The binder covered a largely helical surface of HmrR, an HTH-type transcriptional regulator from Actinomycetes. On this surface, a tyrosine and several aliphatic side chains lay among arginines, serines and a glutamate. The binder, a 65-residue minibinder, met it with its first and third helices.

Target sequence: MRIGEFARRAGVSVRALRYYEEQGLLAPRRRPSGYRVYREEDLPVVRRIRVLLAAGLSSSQIAEVLPCIVDEDGWLTPDCPELVDGLVAQRDRIDEAIGDLTTTRENLNRIIDGRRAG

Starting binder sequence: MSLEEQLIKAEDALFAYLRVVDALQKGETMNTPAYEKYSKMSMAELIIANQRLVDEVNSLEAALQ

A model of the two together, with the target as the first chain:
Amino acid sequence: MRIGEFARRAGVSVRALRYYEEQGLLAPRRRPSGYRVYREEDLPVVRRIRVLLAAGLSSSQIAEVLPCIVDEDGWLTPDCPELVDGLVAQRDRIDEAIGDLTTTRENLNRIIDGRRAG
Amino acid sequence: MSLEEQLIKAEDALFAYLRVVDALQKGETMNTPAYEKYSKMSMAELIIANQRLVDEVNSLEAALQ
């Protein structure tokens, strides 16, 4: 598939596909004429990139994780133990942010209820 | 502004954010307005920014179907 057809099939813009190529996340094959050619098997890679972006991973982190992710019956399975650490680190950052926001909400509740924060 | 133009702007914002986050992770600096904006954010602010940028792109993509 050329880039335009692939973008429609993947549900993303051509601009997104050019960004993914720039970042080393998804490289199309090149014909001798220079045309970019995508395959059907590239479609799930776009889905994986979008899921990982929505999880807050950077493009560099996604590039490290993608080769280790195996798609078995629609499950993303990390095959490299050292790359699981990167996913755990992201989860820990999210947990810390949740804690910070929870503290902020508690401080507002004390003001609303007329109680002083500590 | 058309939905296509809105999507282009939303994608540019998302990709600018992602480039800055990559630079910050590597300890690099950039001479761009996006870097000035995001380098001052807390981790919580960056996580929220990521979610909002992704949601905007996804919403505009869905609206164009």

All structures and all effects on binding described here were computed, and none was measured at the bench. Each variant was made from the best design so far and compared with it. Mutations always refer to the binder, and target residues are identified as such.

The first mutation, F15->V in helix 1, was predicted to be strongly deleterious. The phenylalanine ring had rested against target A16 and Y19, and with valine the binder could not be placed reliably. A short, branched side chain probably could not cover the surface that the ring had covered.

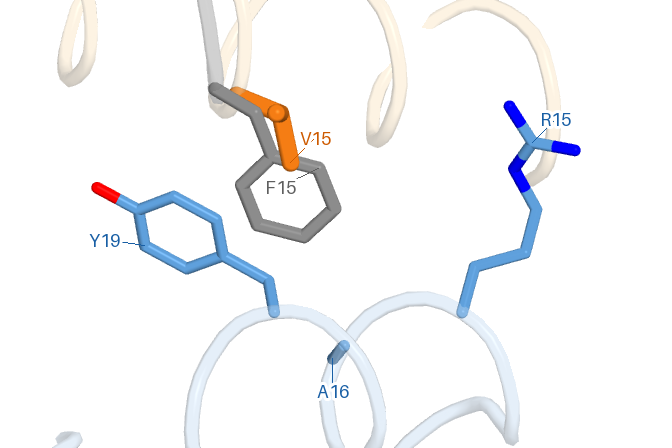
F15->V is shown with the old side chain in gray, the new one in orange, and target R15, A16 and Y19 in blue. Here and below, any dashes link polar atoms that lie close in one sampled model; some don't hold up in repeat predictions, and the text doesn't count them.

Combining Q25->K with E61->R was also predicted to be strongly deleterious. Binder Q25 had hydrogen-bonded to target S58 and touched target Q61, while binder E61 had formed a salt bridge with target R50. No dependable complex emerged. Repulsion between two arginines was a plausible cause, but neither mutation was tested alone.

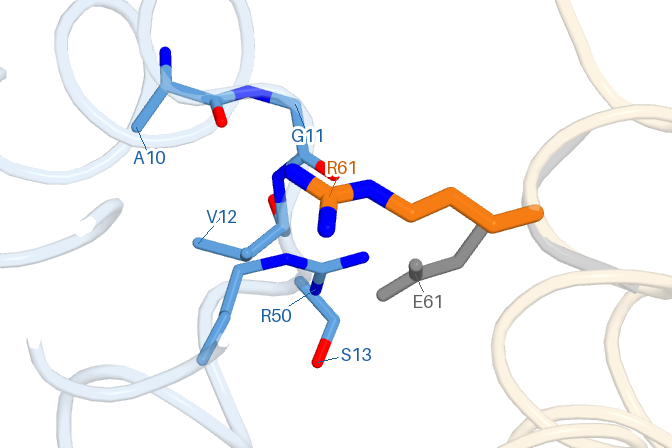
E61->R is overlaid on the earlier design's pose, near target S13 and R50.

For E11->R with N58->W, the predicted effect was severely deleterious. Binder E11 had made a hydrogen bond to target S13 and a salt bridge to target R15, and binder N58 had hydrogen-bonded to target R50. The variant's placement was uncertain, and either the reversed charge or the bulky indole could have disrupted these polar pairings.

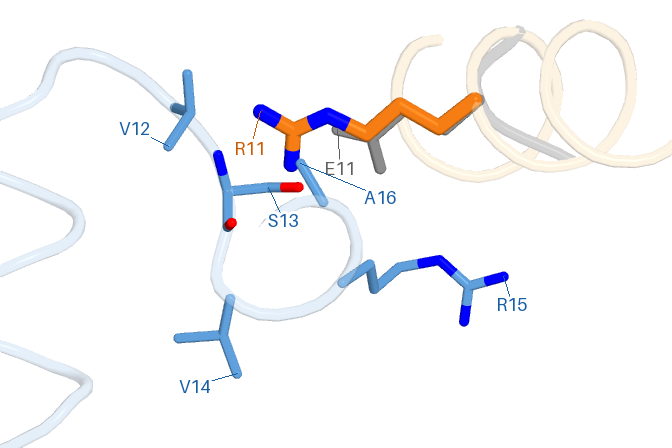
E11->R is superimposed on the earlier design's pose beside target S13, R15 and A16.

A variant carrying F15->H and V54->T came out as strongly deleterious in the prediction, with no trustworthy binding arrangement. Both mutations put polar atoms into nonpolar contacts, those of binder F15 with target A16 and Y19 and of binder V54 with target A54. Burying polar groups without partners is costly, which may have mattered at either site.

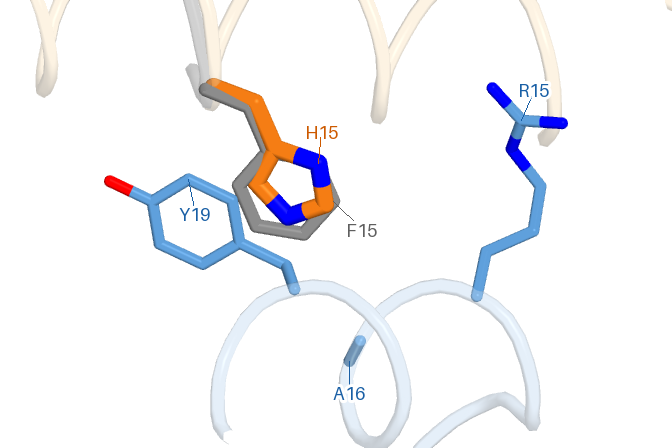
F15->H appears with target R15, A16 and Y19.

F15->K together with L18->S was predicted to be highly deleterious. Binder L18 had lain against target Y19 and L53, about a helical turn from F15. No reliable complex was obtained, presumably because a charged chain and a small hydroxyl group made poor substitutes for this hydrophobic pair.

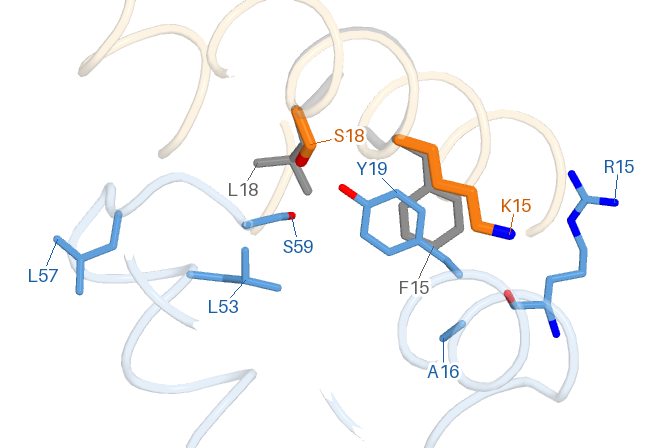
L18->S and F15->K are laid onto the earlier design's pose with target A16, Y19 and L53.

Pairing E11->T with N50->Y had a strongly deleterious predicted effect and left the binder's position unresolved. Threonine lacked the charge that had joined binder E11 to target R15. Binder N50 had only grazed target L53, A54 and G56, where a tyrosine might have been crowded. The two effects could not be separated.

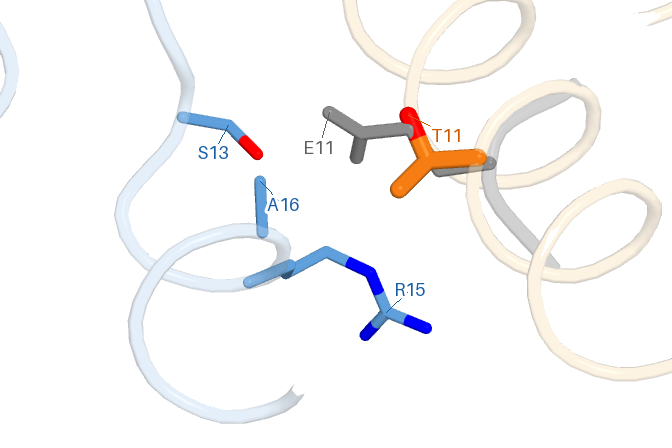
E11->T is drawn on the earlier design's pose next to target S13, R15 and A16.

I8->V with D12->N was predicted to be neutral. Valine kept the contact that isoleucine had made with target R15, whereas asparagine gave up a salt bridge and only brushed that arginine. The bridge appeared dispensable, perhaps because binder E11 also paired with target R15. Neither mutation was kept.

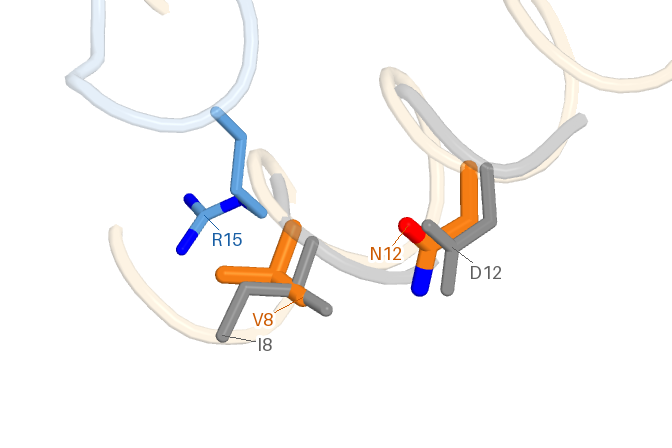
I8->V and D12->N are shown beside target R15.

In helix 3, M43->L likewise gave a neutral prediction. Methionine had leaned on target R93, and leucine touched both target R93 and E96. Exchanging one hydrophobic side chain for another seemed to offer little among these charged neighbors, and the starting sequence remained the best design so far.

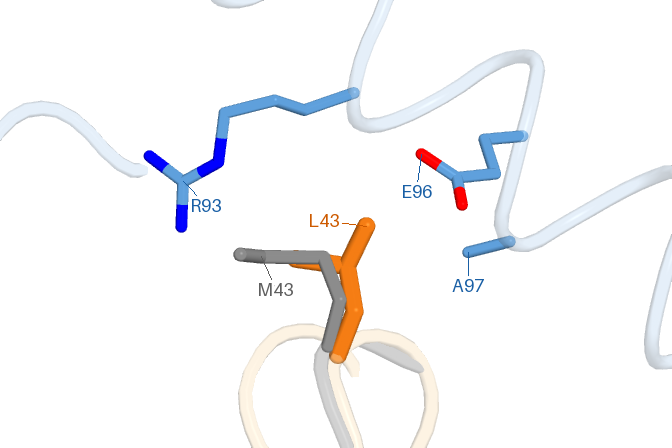
M43->L appears with target R93, E96 and A97.

At the same position, M43->D was predicted to be beneficial. Aspartate made only glancing contact with target R93, less than methionine had, so direct contacts did not explain the gain. A negative charge near the arginine may have supplied longer-range attraction. This variant became the best design so far.

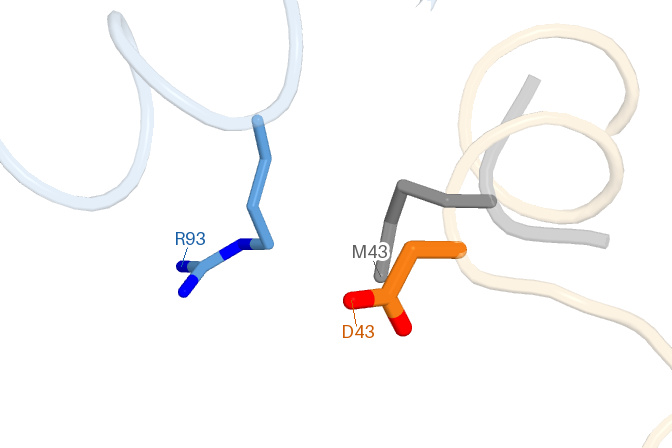
M43->D is shown next to target R93.

On that background, F15->E with D43->Y was predicted to be severely deleterious, and the binder found no convincing placement. The variant put a carboxylate where the ring had met target A16 and Y19, and it removed the aspartate near target R93. Charge in a nonpolar contact was a likely burden, although both mutations could have contributed.

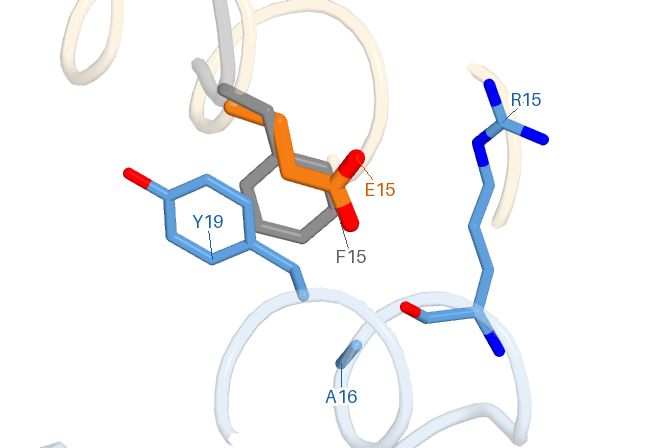
F15->E is drawn with target R15, A16 and Y19.

The prediction for A13->E with L18->Y was beneficial. Position 13 had no persistent target contact before or after, and tyrosine, like leucine, lay against target Y19 and L53. Nearby, binder V21, D22 and Q25 settled against target S58, although Q25 lost its hydrogen bond to that serine. The larger ring may have adjusted how helix 1 sat, but this variant alone could not assign the credit. Both mutations joined D43 in the best design so far.

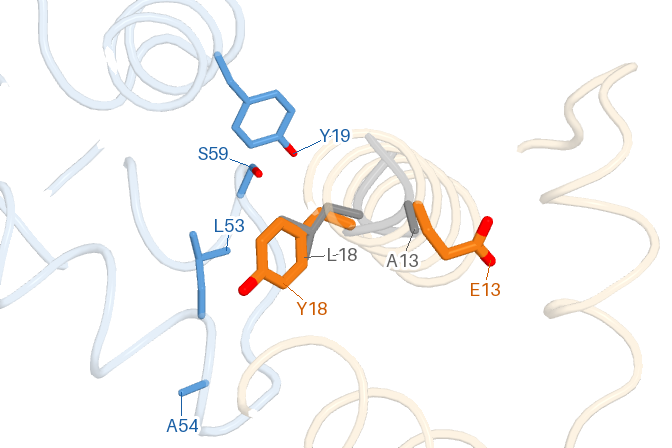
L18->Y and A13->E appear with target Y19, L53, A54 and S59.

R19->Y was predicted to be deleterious. The binder's arginine had lain along target Y19 and formed a salt bridge with target E22. The new tyrosine touched both and hydrogen-bonded to the glutamate, apparently an incomplete substitute for the charge pair. Elsewhere, target R15 lost its contact with binder I8 and its salt bridge with binder E11, and binder D22 no longer rested on target S58.

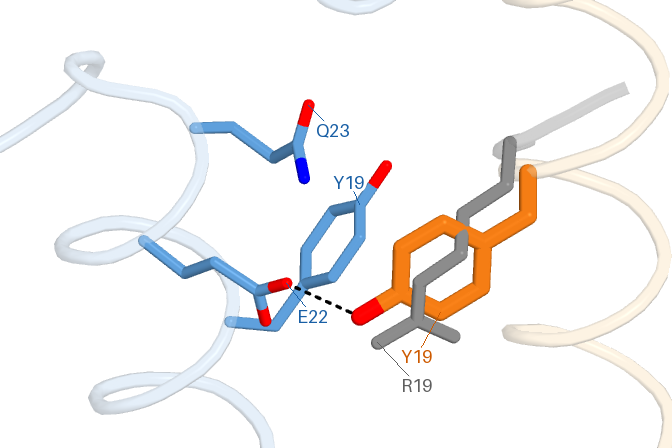
Binder R19->Y is shown with target Y19, E22 and Q23.

Introducing F15->W and N50->F together was strongly deleterious in the prediction. In the best design so far, F15 fitted against target R15, A16 and Y19, and N50 hydrogen-bonded to the backbone of target L53 and A54. The variant could not be positioned with confidence. Tryptophan may have been too large, and a phenylalanine side chain could not make the asparagine's hydrogen bonds.

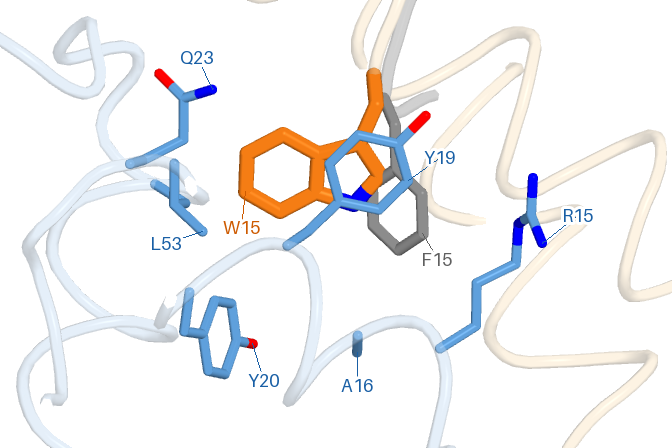
F15->W is drawn among target residues including R15, A16, Y19 and Y20.

I8->V with N58->Q had a neutral predicted effect and was not carried forward. Valine again maintained contact with target R15, while glutamine lost the hydrogen bond to target R50 and merely skimmed it. That bond seemed to add little, as often happens where water can take a partner's place.

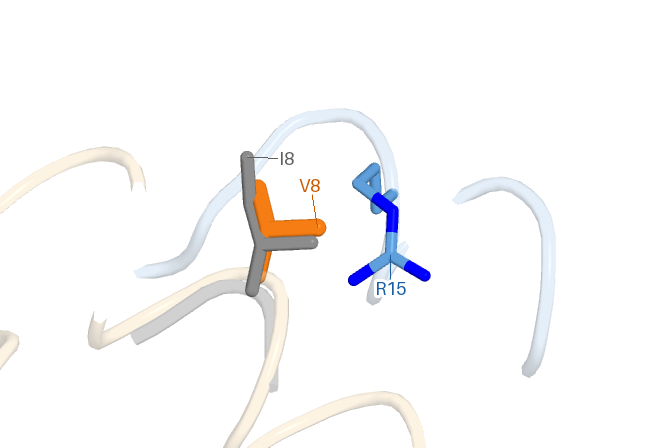
I8->V appears beside target R15.

F15->H, now tried alone, was predicted to be deleterious. Histidine still met target R15 and Y19 but no longer target A16. Among other shifts, binder I8 left target R15 as E11 moved against it, and binder N50 lost its bond to the backbone of target A54. The smaller, more polar ring seemed to replace phenylalanine only in part.

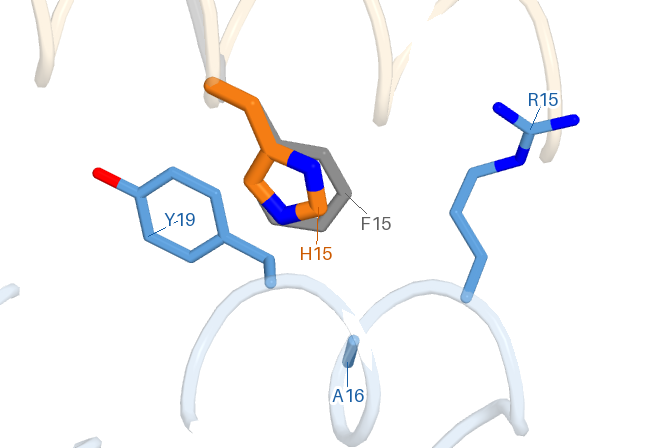
F15->H is shown alongside target R15, A16 and Y19.

I8->D combined with the reversion Y18->L gave a deleterious prediction. Aspartate replaced a nonpolar contact to target R15 with a salt bridge, and leucine still reached target Y19 and L53. Binder V21, D22 and Q25, however, stopped nestling against target S58, and the hydrogen bond from Q25 to that serine returned. This reversal suggested that Y18 had promoted the closer fit there, though D8 might have shared responsibility for the outcome.

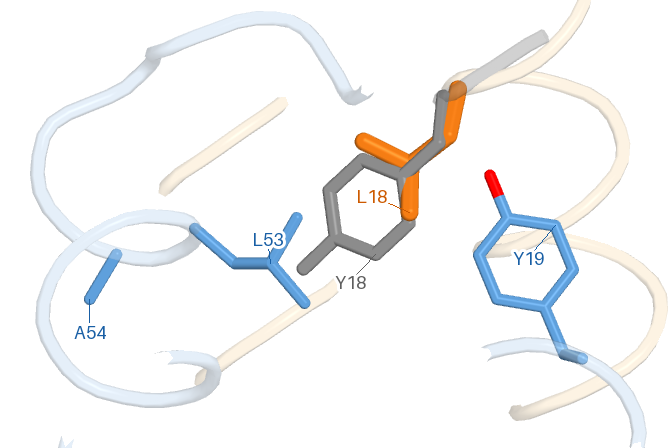
Y18->L is drawn with target Y19, L53 and A54.

The single mutation R19->L was predicted to be strongly deleterious. Leucine preserved the contact with target Y19 but lost the salt bridge to target E22. The order at this position, arginine ahead of tyrosine ahead of leucine, suggested that the glutamate was best served by a positive charge and partly served by a hydrogen bond.

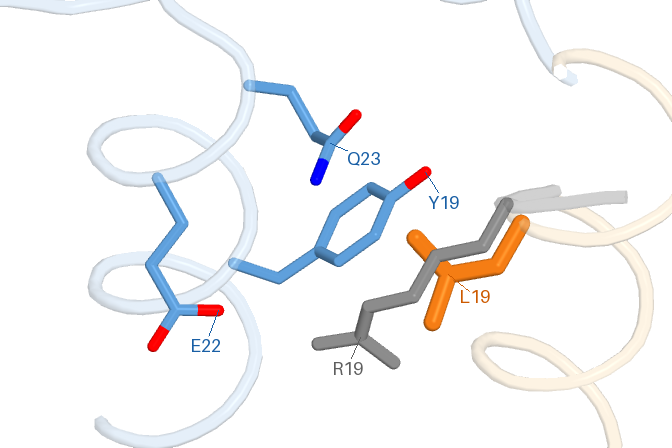
Binder R19->L appears with target Y19, E22 and Q23.

For K26->T, the predicted outcome was neutral. Lysine had hydrogen-bonded to target S60, whereas threonine made no lasting contact. Binder D22 shifted from target S58 and S60 to target S59, hydrogen-bonding to its side chain and backbone. The run of serines may have offered interchangeable partners. K26 was retained.

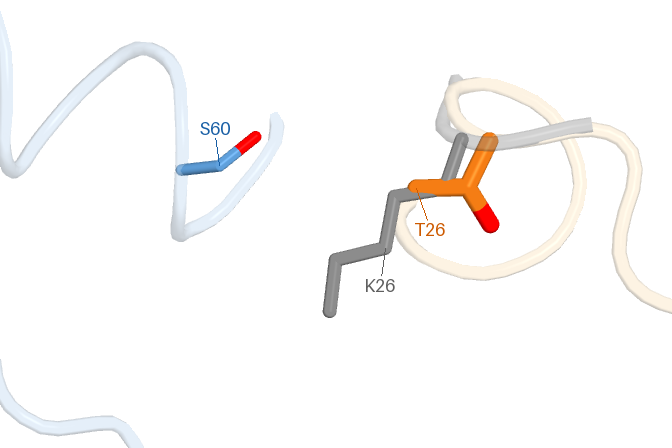
K26->T is shown near target S60.

D12->E with V21->T was predicted to be neutral as well. The salt bridge from binder D12 to target R15 and the contact from binder V21 to target S58 both disappeared, and neither new side chain engaged the target steadily. Binder D22 gained a hydrogen bond to target S59. The lost contacts were probably minor or compensated, and the mutations were not adopted.

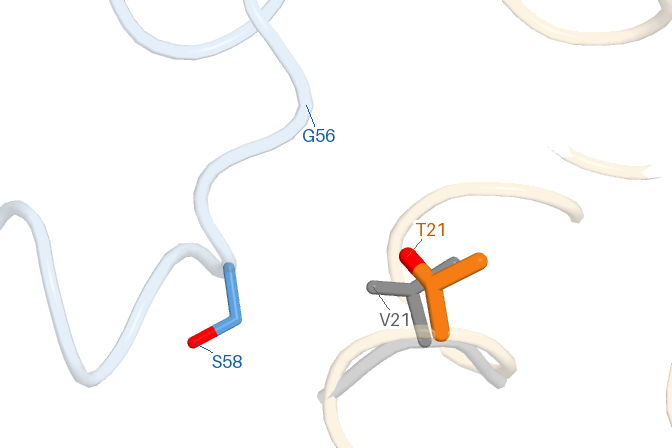
V21->T is drawn with target G56 and S58.

The best design overall carried A13->E, L18->Y and M43->D, which together were predicted to be strongly beneficial relative to the start and gave a confidently modelled interface.

Final binder sequence: MSLEEQLIKAEDELFAYYRVVDALQKGETMNTPAYEKYSKMSDAELIIANQRLVDEVNSLEAALQ

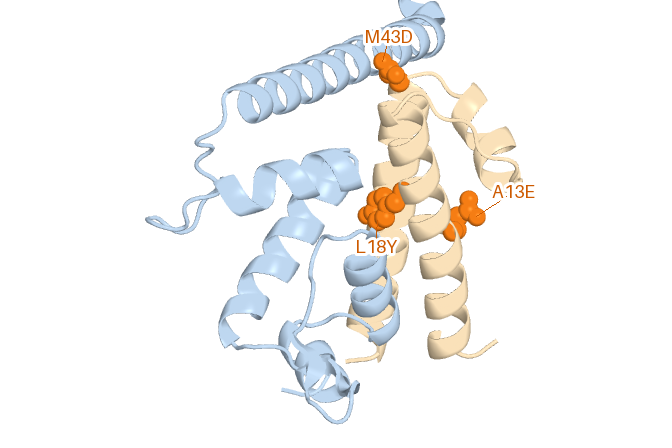
The whole final complex is shown with the target in pale blue, the binder in pale orange, and the side chains from A13->E, L18->Y and M43->D as orange spheres.

Against HmrR, the predictions favored a hydrophobic center on helix 1, with phenylalanine at binder position 15 covering target A16 and Y19, and tyrosine at 18, adopted together with E13, meeting target Y19 and L53. They also favored arginine at 19 to pair with target E22, and aspartate over methionine or leucine at 43, near target R93. The evidence for keeping binder E11 and E61 opposite target R15 and R50, and N50 against the target backbone, was less direct because those positions were changed only in double mutants.

The tested replacements of valine at 8, asparagine or glutamate at 12, threonine at 21 or 26, and glutamine at 58 were tolerated. The predictions disfavored every variant that replaced F15, removed the positive charge at 19, put an arginine at 11 or 61, or placed an aromatic ring at 50.